Designing a minibinder against a plant 4a-hydroxytetrahydrobiopterin dehydratase

How can a small helical protein hold a surface made largely of loops, where lysines and arginines lie beside a tryptophan and a short nonpolar tail? This site on 4a-hydroxytetrahydrobiopterin dehydratase, from a flowering plant, mixes charges that are costly to remove from water with nonpolar groups that benefit from burial.

Target sequence: MDDLTSKKCVPCNSKDIQPMSEQAANELLQQVQGWNLVNEDGVVRLRRSWKMKSFTKGVEFFQLVADVAEAEGHHPDLHLVGWNNVKIDTWTHSIGGLTENDFILAAKINSLHVEHLLRRKAAV

Starting binder: GNLSREELEEFRYVARRLIELIEEDPKKNAEEIRKYLLRFKELAEKGFGHDLEEEIGYFIKVLGNMSPDVRKSMLEMFSEYLEETEKRLAQ

In silico complex, binder last:
Amino acid sequence: MDDLTSKKCVPCNSKDIQPMSEQAANELLQQVQGWNLVNEDGVVRLRRSWKMKSFTKGVEFFQLVADVAEAEGHHPDLHLVGWNNVKIDTWTHSIGGLTENDFILAAKINSLHVEHLLRRKAAV
Amino acid sequence: GNLSREELEEFRYVARRLIELIEEDPKKNAEEIRKYLLRFKELAEKGFGHDLEEEIGYFIKVLGNMSPDVRKSMLEMFSEYLEETEKRLAQ
Repeated sequence: MDDLTSKKCVPCNSKDIQPMSEQAANELLQQVQGWNLVNEDGVVRLRRSWKMKSFTKGVEFFQLVADVAEAEGHHPDLHLVGWNNVKIDTWTHSIGGLTENDFILAAKINSLHVEHLLRRKAAV
Repeated sequence: GNLSREELEEFRYVARRLIELIEEDPKKNAEEIRKYLLRFKELAEKGFGHDLEEEIGYFIKVLGNMSPDVRKSMLEMFSEYLEETEKRLAQ
């Protein structure tokens, strides 16, 4: 498999394009640790959650994610709720499902150096 | 980082007291909570290798005016460490 972080998101024209098959999505999922496929109201999204040290660390994290999204031209949904709970969803709106762009974005988000922003878990 | 059994029992007590004091009234109990927060930080570093300076410093700062979401987040932290401490004590 090619390394997703070495790829560039490309514009996704919606004319005859179909969302990824479940099999294709599951193969790419192996490259994006911590992300899951979530089906809400018939739309499959690629989702990951983080627990931040604080609200302001969540905002800092979003700025880093925004820089990646702008560079790729592909933008996720950003949720910061309950003070420090972050949820990021990515999907391709023009087709109502997942494309390789969603996985490229997720992989680049995973490559961000953000451990200093995250709430440490008690378990070692 | 290792805690002796005596230190694990102390950590369990500290976590439980923090939960009780915060559930009762974090503003009224602020001085006592601050004392236990500092000890919690020390034991977490020694026993788990976890540097909680930023989190504990923030919690101390807001004891006099704690939002419901911050309160929930604090209780979740203490409960998580309490659970792990109880697992270690059961071994």

Every structure and every shift in binding described here comes from computation, and none from measurement. Each mutant is made from the running best and compared with it. Residues belong to the binder unless marked as the target's.

1. What does N2S/S73A do to the starting design? Result: Predicted affinity increases, and this mutant becomes the running best. In helix 4, S73 touches target W83 and hydrogen-bonds to target N84 and R119. Alanine keeps only the tryptophan contact, where a small nonpolar group may suit the ring. Loop position 2 has no steady target contact before or after, but the paired test cannot credit either change alone.

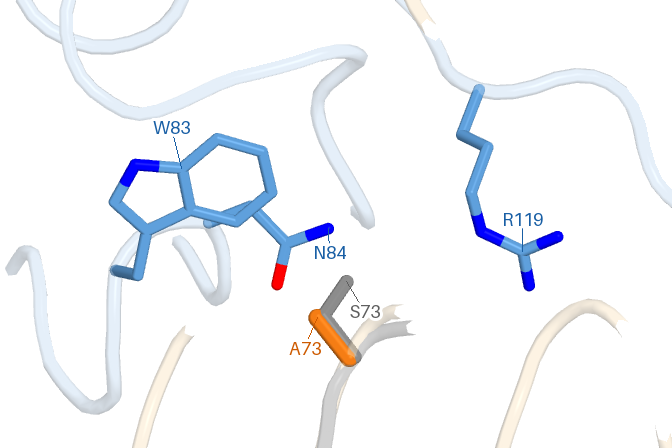
S73A near target W83, N84 and R119, with the old side chain gray, the new one orange and target residues blue. Each close-up shows one of several predicted models, with close polar atoms joined by dashes; the text follows the consensus of the predictions, so the two can differ.

2. How does H50E/D69E fare? Result: It is predicted to be strongly deleterious. Beforehand, loop residue H50 rests against target R120 and A122 and hydrogen-bonds to the backbone of target V124, while D69 in helix 4 touches target G82. The mutant cannot be placed reliably on the target, so its contacts offer no explanation.

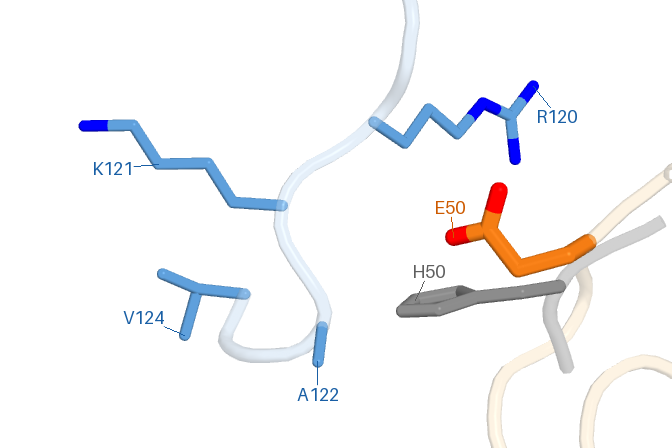
H50E with target R120, K121, A122 and V124.

3. What about H50E alone? Result: It underperforms in silico. Glutamate still touches target R120 but gives up target A122 and V124, and E54 loses its salt bridge to target K53. Even among basic residues, an acid seems a poor substitute for histidine's ring, which can both pack and donate a hydrogen bond.

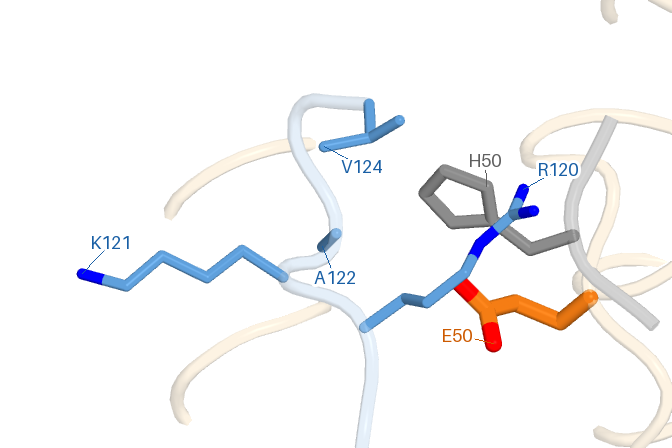
H50E beside target R120, K121, A122 and V124.

4. What happens with S2N/H50E? Result: This mutant comes out behind in the prediction. The restored N2 has no steady target contact, E50 keeps only target R120, and the bridge from E54 to target K53 disappears again. The resemblance to H50E alone suggests that position 2 matters little.

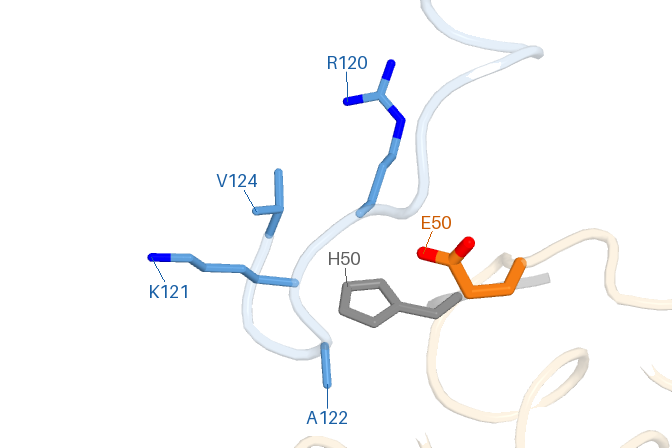
H50E shown against target R120, K121, A122 and V124.

5. What is the effect of F48A in helix 2? Result: It is predicted to be beneficial and is carried forward. Phenylalanine only grazes target A122 and V124, whereas alanine sits against target A123. Target V124 now meets L8 and F11 and forms a backbone hydrogen bond with G1, although H50 loses target A122 and E84 loses target A123. Removing the ring probably lets the target's tail settle against helix 1.

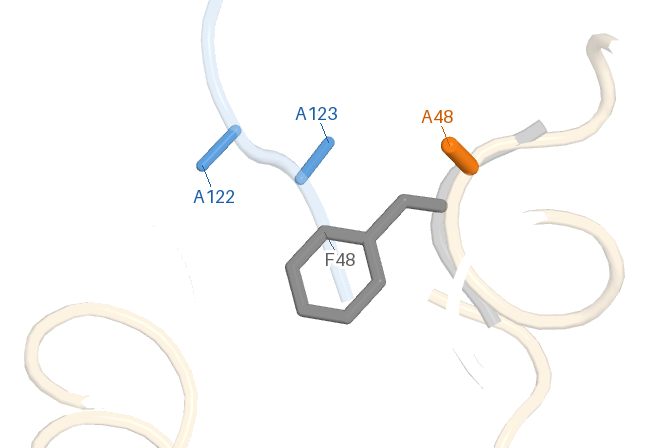
F48A with target A122 and A123.

6. How does D69N in helix 4 compare? Result: It is predicted to be neutral, and the running best keeps D69. Acid and amide both touch target G82, which suggests that this contact does not need a negative charge.

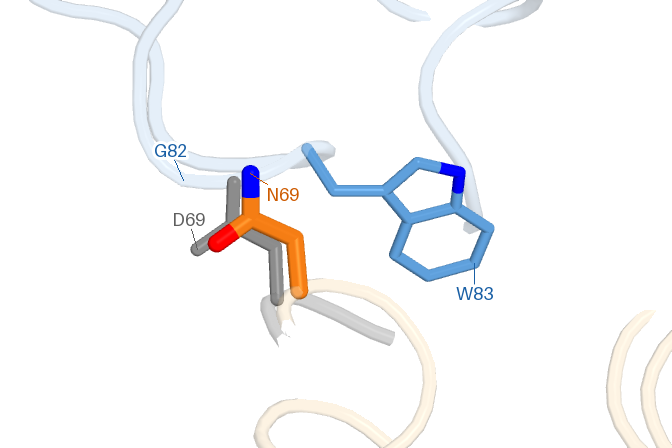
D69N with target G82 and W83.

7. What follows from A48L? Result: Predicted affinity decreases, so A48 stays. The contact at this position moves from target A123 to target V124, and H50 engages target A123. Meanwhile G1, L8 and F11 all lose target V124. Like phenylalanine, leucine appears bulky enough to keep the tail away from helix 1.

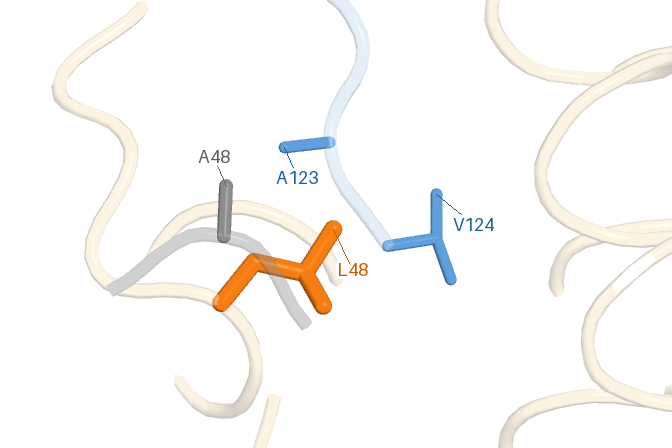
A48L with target A123 and V124.

8. How does L3V, in the N-terminal loop, perform? Result: It underperforms in silico. Leucine lies against target V124, but valine makes no lasting contact. The backbone bond from G1 to target V124 also goes, as does the contact of E84 with target A122. The shorter, beta-branched side chain may be unable to reach the tail.

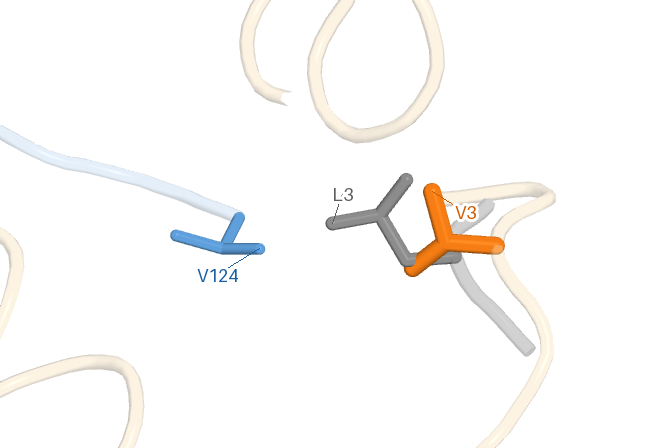
L3V with target V124.

9. What does the loop change L63A do? Result: It comes out ahead in the prediction and joins the running best. Neither side chain has a steady target contact. Elsewhere, H50 gains a hydrogen bond to target R120 and E54 settles against target K53 and K57, while A48 loses target A123. The effect is presumably indirect, and the contacts do not show how it arises.

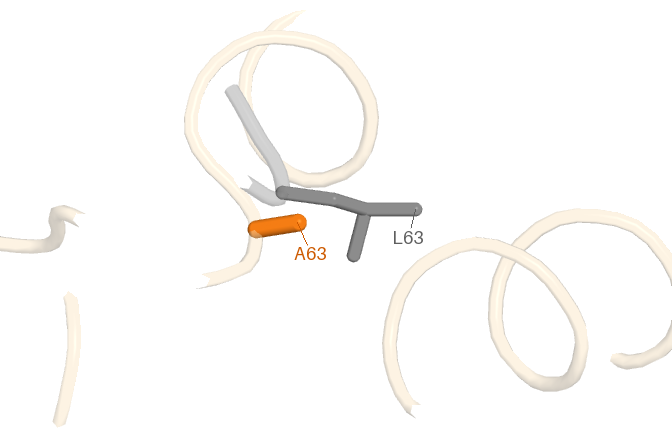
L63A, with no target residue near enough to draw.

10. Where does H50N stand? Result: It is predicted to be deleterious. Histidine touches and hydrogen-bonds to target R120, whereas asparagine bonds to the backbone of target A123. A48 gains contact with the tail, but L3 and L8 lose target V124, and E54 no longer nestles against target K53. Hydrogen bonding alone apparently cannot replace the histidine ring.

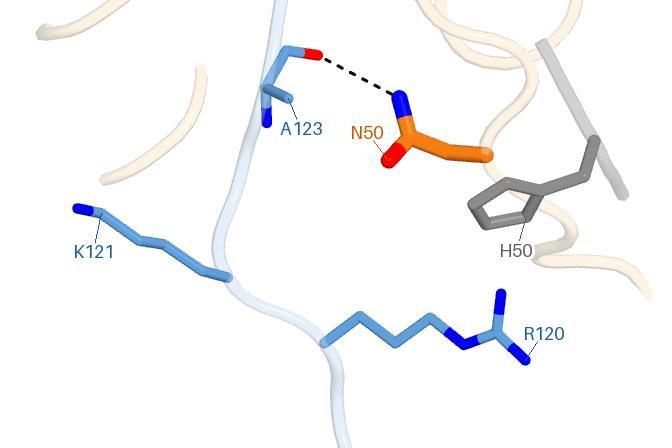
H50N with target R120, K121 and A123.

11. What comes of Y81W in helix 4? Result: Predicted affinity is essentially unchanged, and Y81 is retained. Tryptophan keeps tyrosine's contacts with target A122 and V124 and adds target A123, which also forms a backbone hydrogen bond with A48. Either aromatic ring seems to give the tail enough surface, and the extra contacts bring no clear advantage.

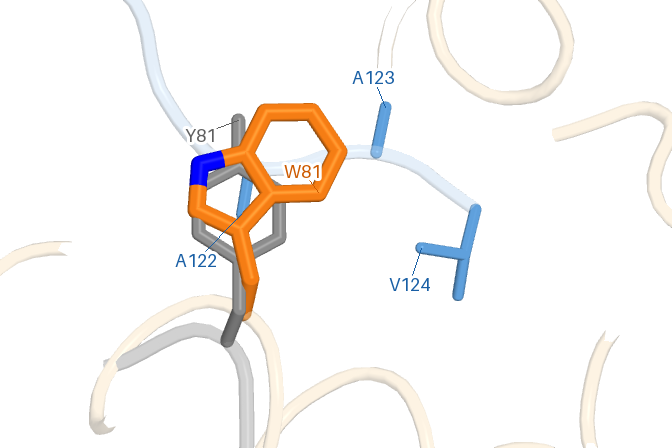
Y81W with target A122, A123 and V124.

12. How does E54G/E84R fare? Result: It comes out far behind in the prediction. In helix 3, E54 forms salt bridges with target K53 and K57, while glycine only brushes target K53 and S54. Position 84 in helix 4 touches target V124 either way, but L3 loses that residue. Lost charge pairing, a helix loosened by glycine and added positive charge near a basic site could all contribute, and this mutant cannot separate them.

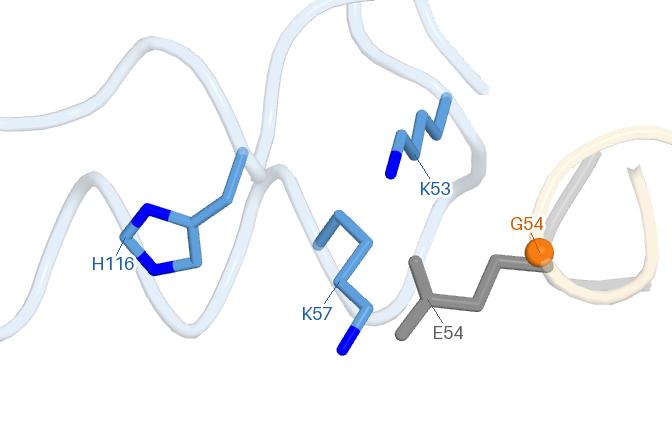
E54G with target K53, K57 and H116.

13. What does D69E do by itself? Result: It is predicted to be neutral and is not adopted. The longer acid keeps target G82 and also reaches target W83. Position 69 thus looks tolerant of similar polar residues, at least in this running best.

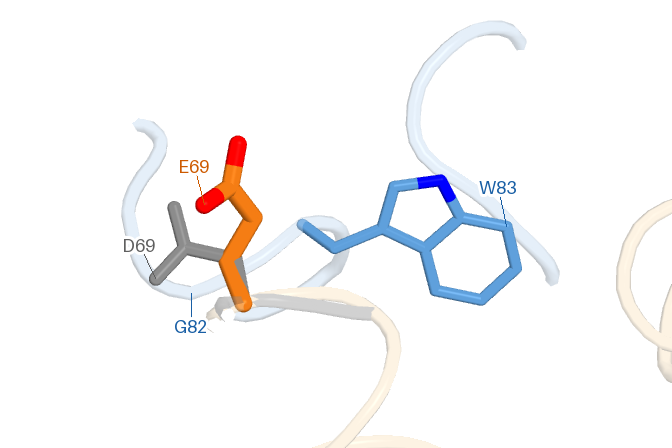
D69E with target G82 and W83.

14. What is the effect of L3I? Result: Predicted affinity decreases sharply. Isoleucine loses leucine's contact with target V124. Although A48 regains target A123, H50 loses its hydrogen bond to target R120, and E54 its close fit against target K53 and K57. Isoleucine matches leucine in size but is beta-branched like valine, so shape is the likely issue.

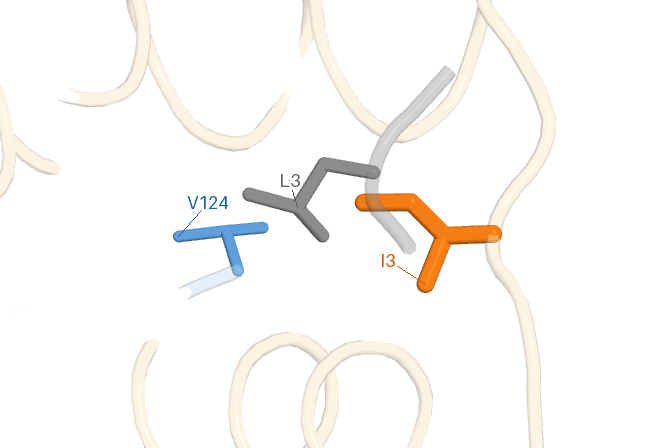
L3I with target V124.

15. How does Y81E compare? Result: It underperforms by a wide margin in silico. Tyrosine spans target A122 and V124. Glutamate touches target A122 and hydrogen-bonds to its backbone, but lets go of target V124. Since tryptophan is tolerated, a broad ring probably suits this nonpolar tail better than a charged group.

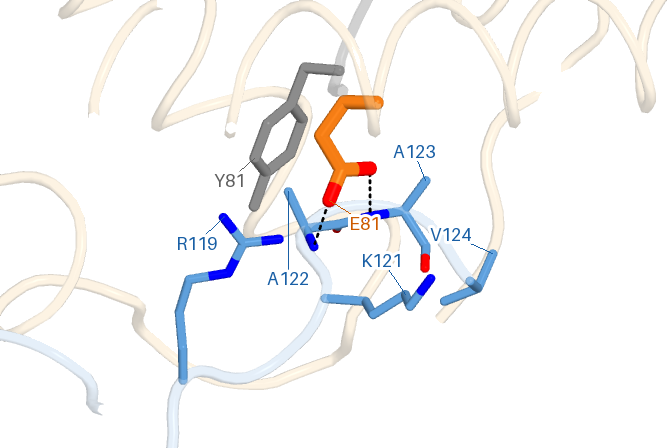
Y81E with target R119, K121, A122, A123 and V124.

16. What happens with F11Q/E54Y? Result: The pair is predicted to be deleterious. In helix 1, F11 lies against target V124, which glutamine hardly reaches. Y54 touches target K53, S54 and K57 and hydrogen-bonds to target S54 and T56, but the salt bridges are gone. L3 and L8 lose target V124 and M77 loses target R119, while A48 gains target A123. Poorer burial of the tail, lost charge pairing or both may be responsible.

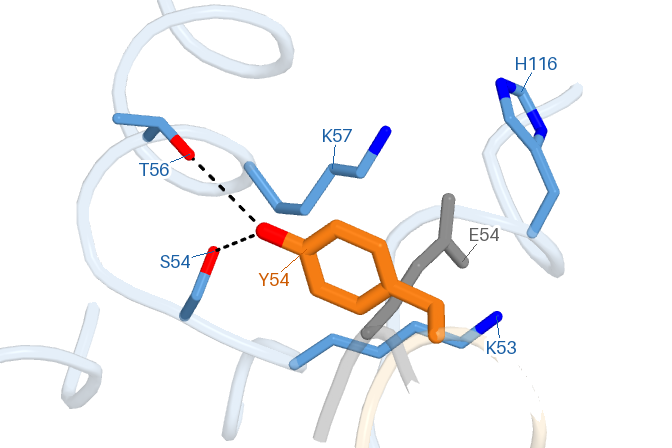
E54Y with target K53, S54, T56, K57 and H116.

17. Where does E55Q/A73P stand? Result: Predicted affinity decreases greatly. In helix 3, position 55 leaves target K53 for target R119 and R120, hydrogen-bonding to the latter's backbone. Proline keeps alanine's contact with target W83. However, H50 loses its hydrogen bond to target R120, E54 its packing against target K53, and D69 its contact with target G82. Proline may distort helix 4, though neither change is tested alone.

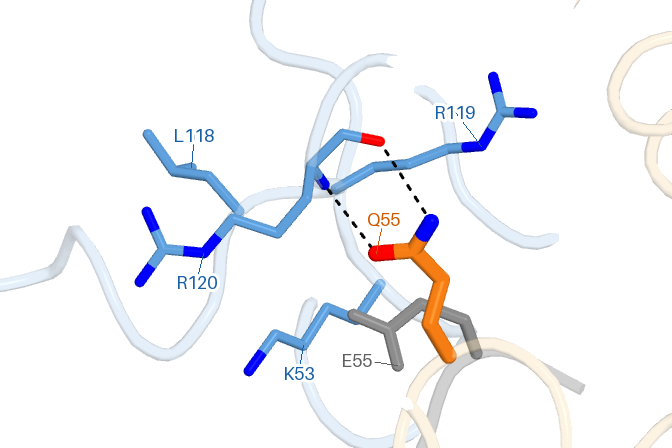
E55Q with target K53, L118, R119 and R120.

18. What does A73L do? Result: It is predicted to be strongly deleterious. Leucine touches target N84 as well as the W83 that alanine meets, and E55 gains a salt bridge to target K53. Further along helix 4, E76 loses its bridge to target K51 and M77 parts from target R119. The larger side chain probably wedges the helix out of position.

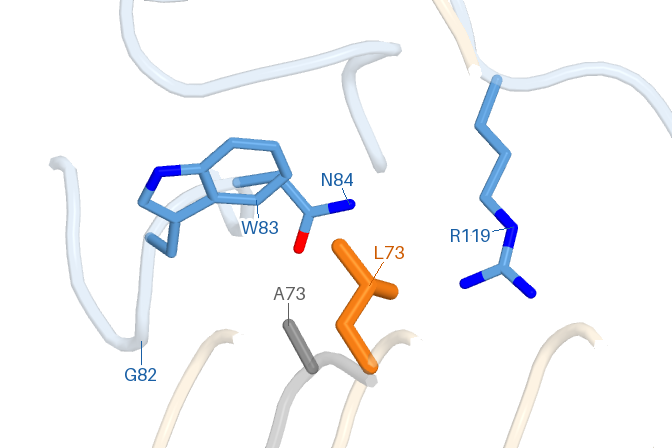
A73L with target G82, W83, N84 and R119.

The best design overall is mutant 9, which carries N2S/F48A/L63A/S73A. It far outperforms the starting design in silico, and its interface is modelled with confidence.

Final binder: GSLSREELEEFRYVARRLIELIEEDPKKNAEEIRKYLLRFKELAEKGAGHDLEEEIGYFIKVAGNMSPDVRKAMLEMFSEYLEETEKRLAQ

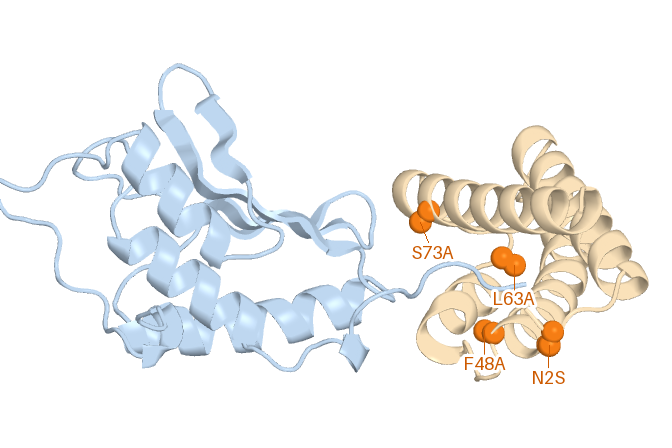
The whole final complex, with the target pale blue, the binder pale orange and the side chains that differ from the start as orange spheres.

What does this target want from a binder? The predictions favor a nonpolar pocket for target V124, lined by L3, L8, F11 and Y81, with G1 and R88 hydrogen-bonding to the valine's backbone. They prefer leucine at position 3, an aromatic ring at 81 and a small alanine at 48. Around target W83, the preferred design places Y58, F59, V70 and a small residue at 73. Alanine is also favored over leucine at 63, away from direct contact.

For the basic residues, the modelled interface pairs E54 with target K53 and K57, E76 with target K51, E80 and M77 with target R119, and H50 with target R120. Position 69 accepts aspartate, asparagine or glutamate. The predictions disfavor bulk at 48 or 73, beta-branching at 3, glutamate or asparagine at 50, and glutamate at 81, so adding acids to face this basic site is no sure gain. Losing the acid at 54 or placing proline at 73 also looks unfavorable, though that evidence comes only from paired changes.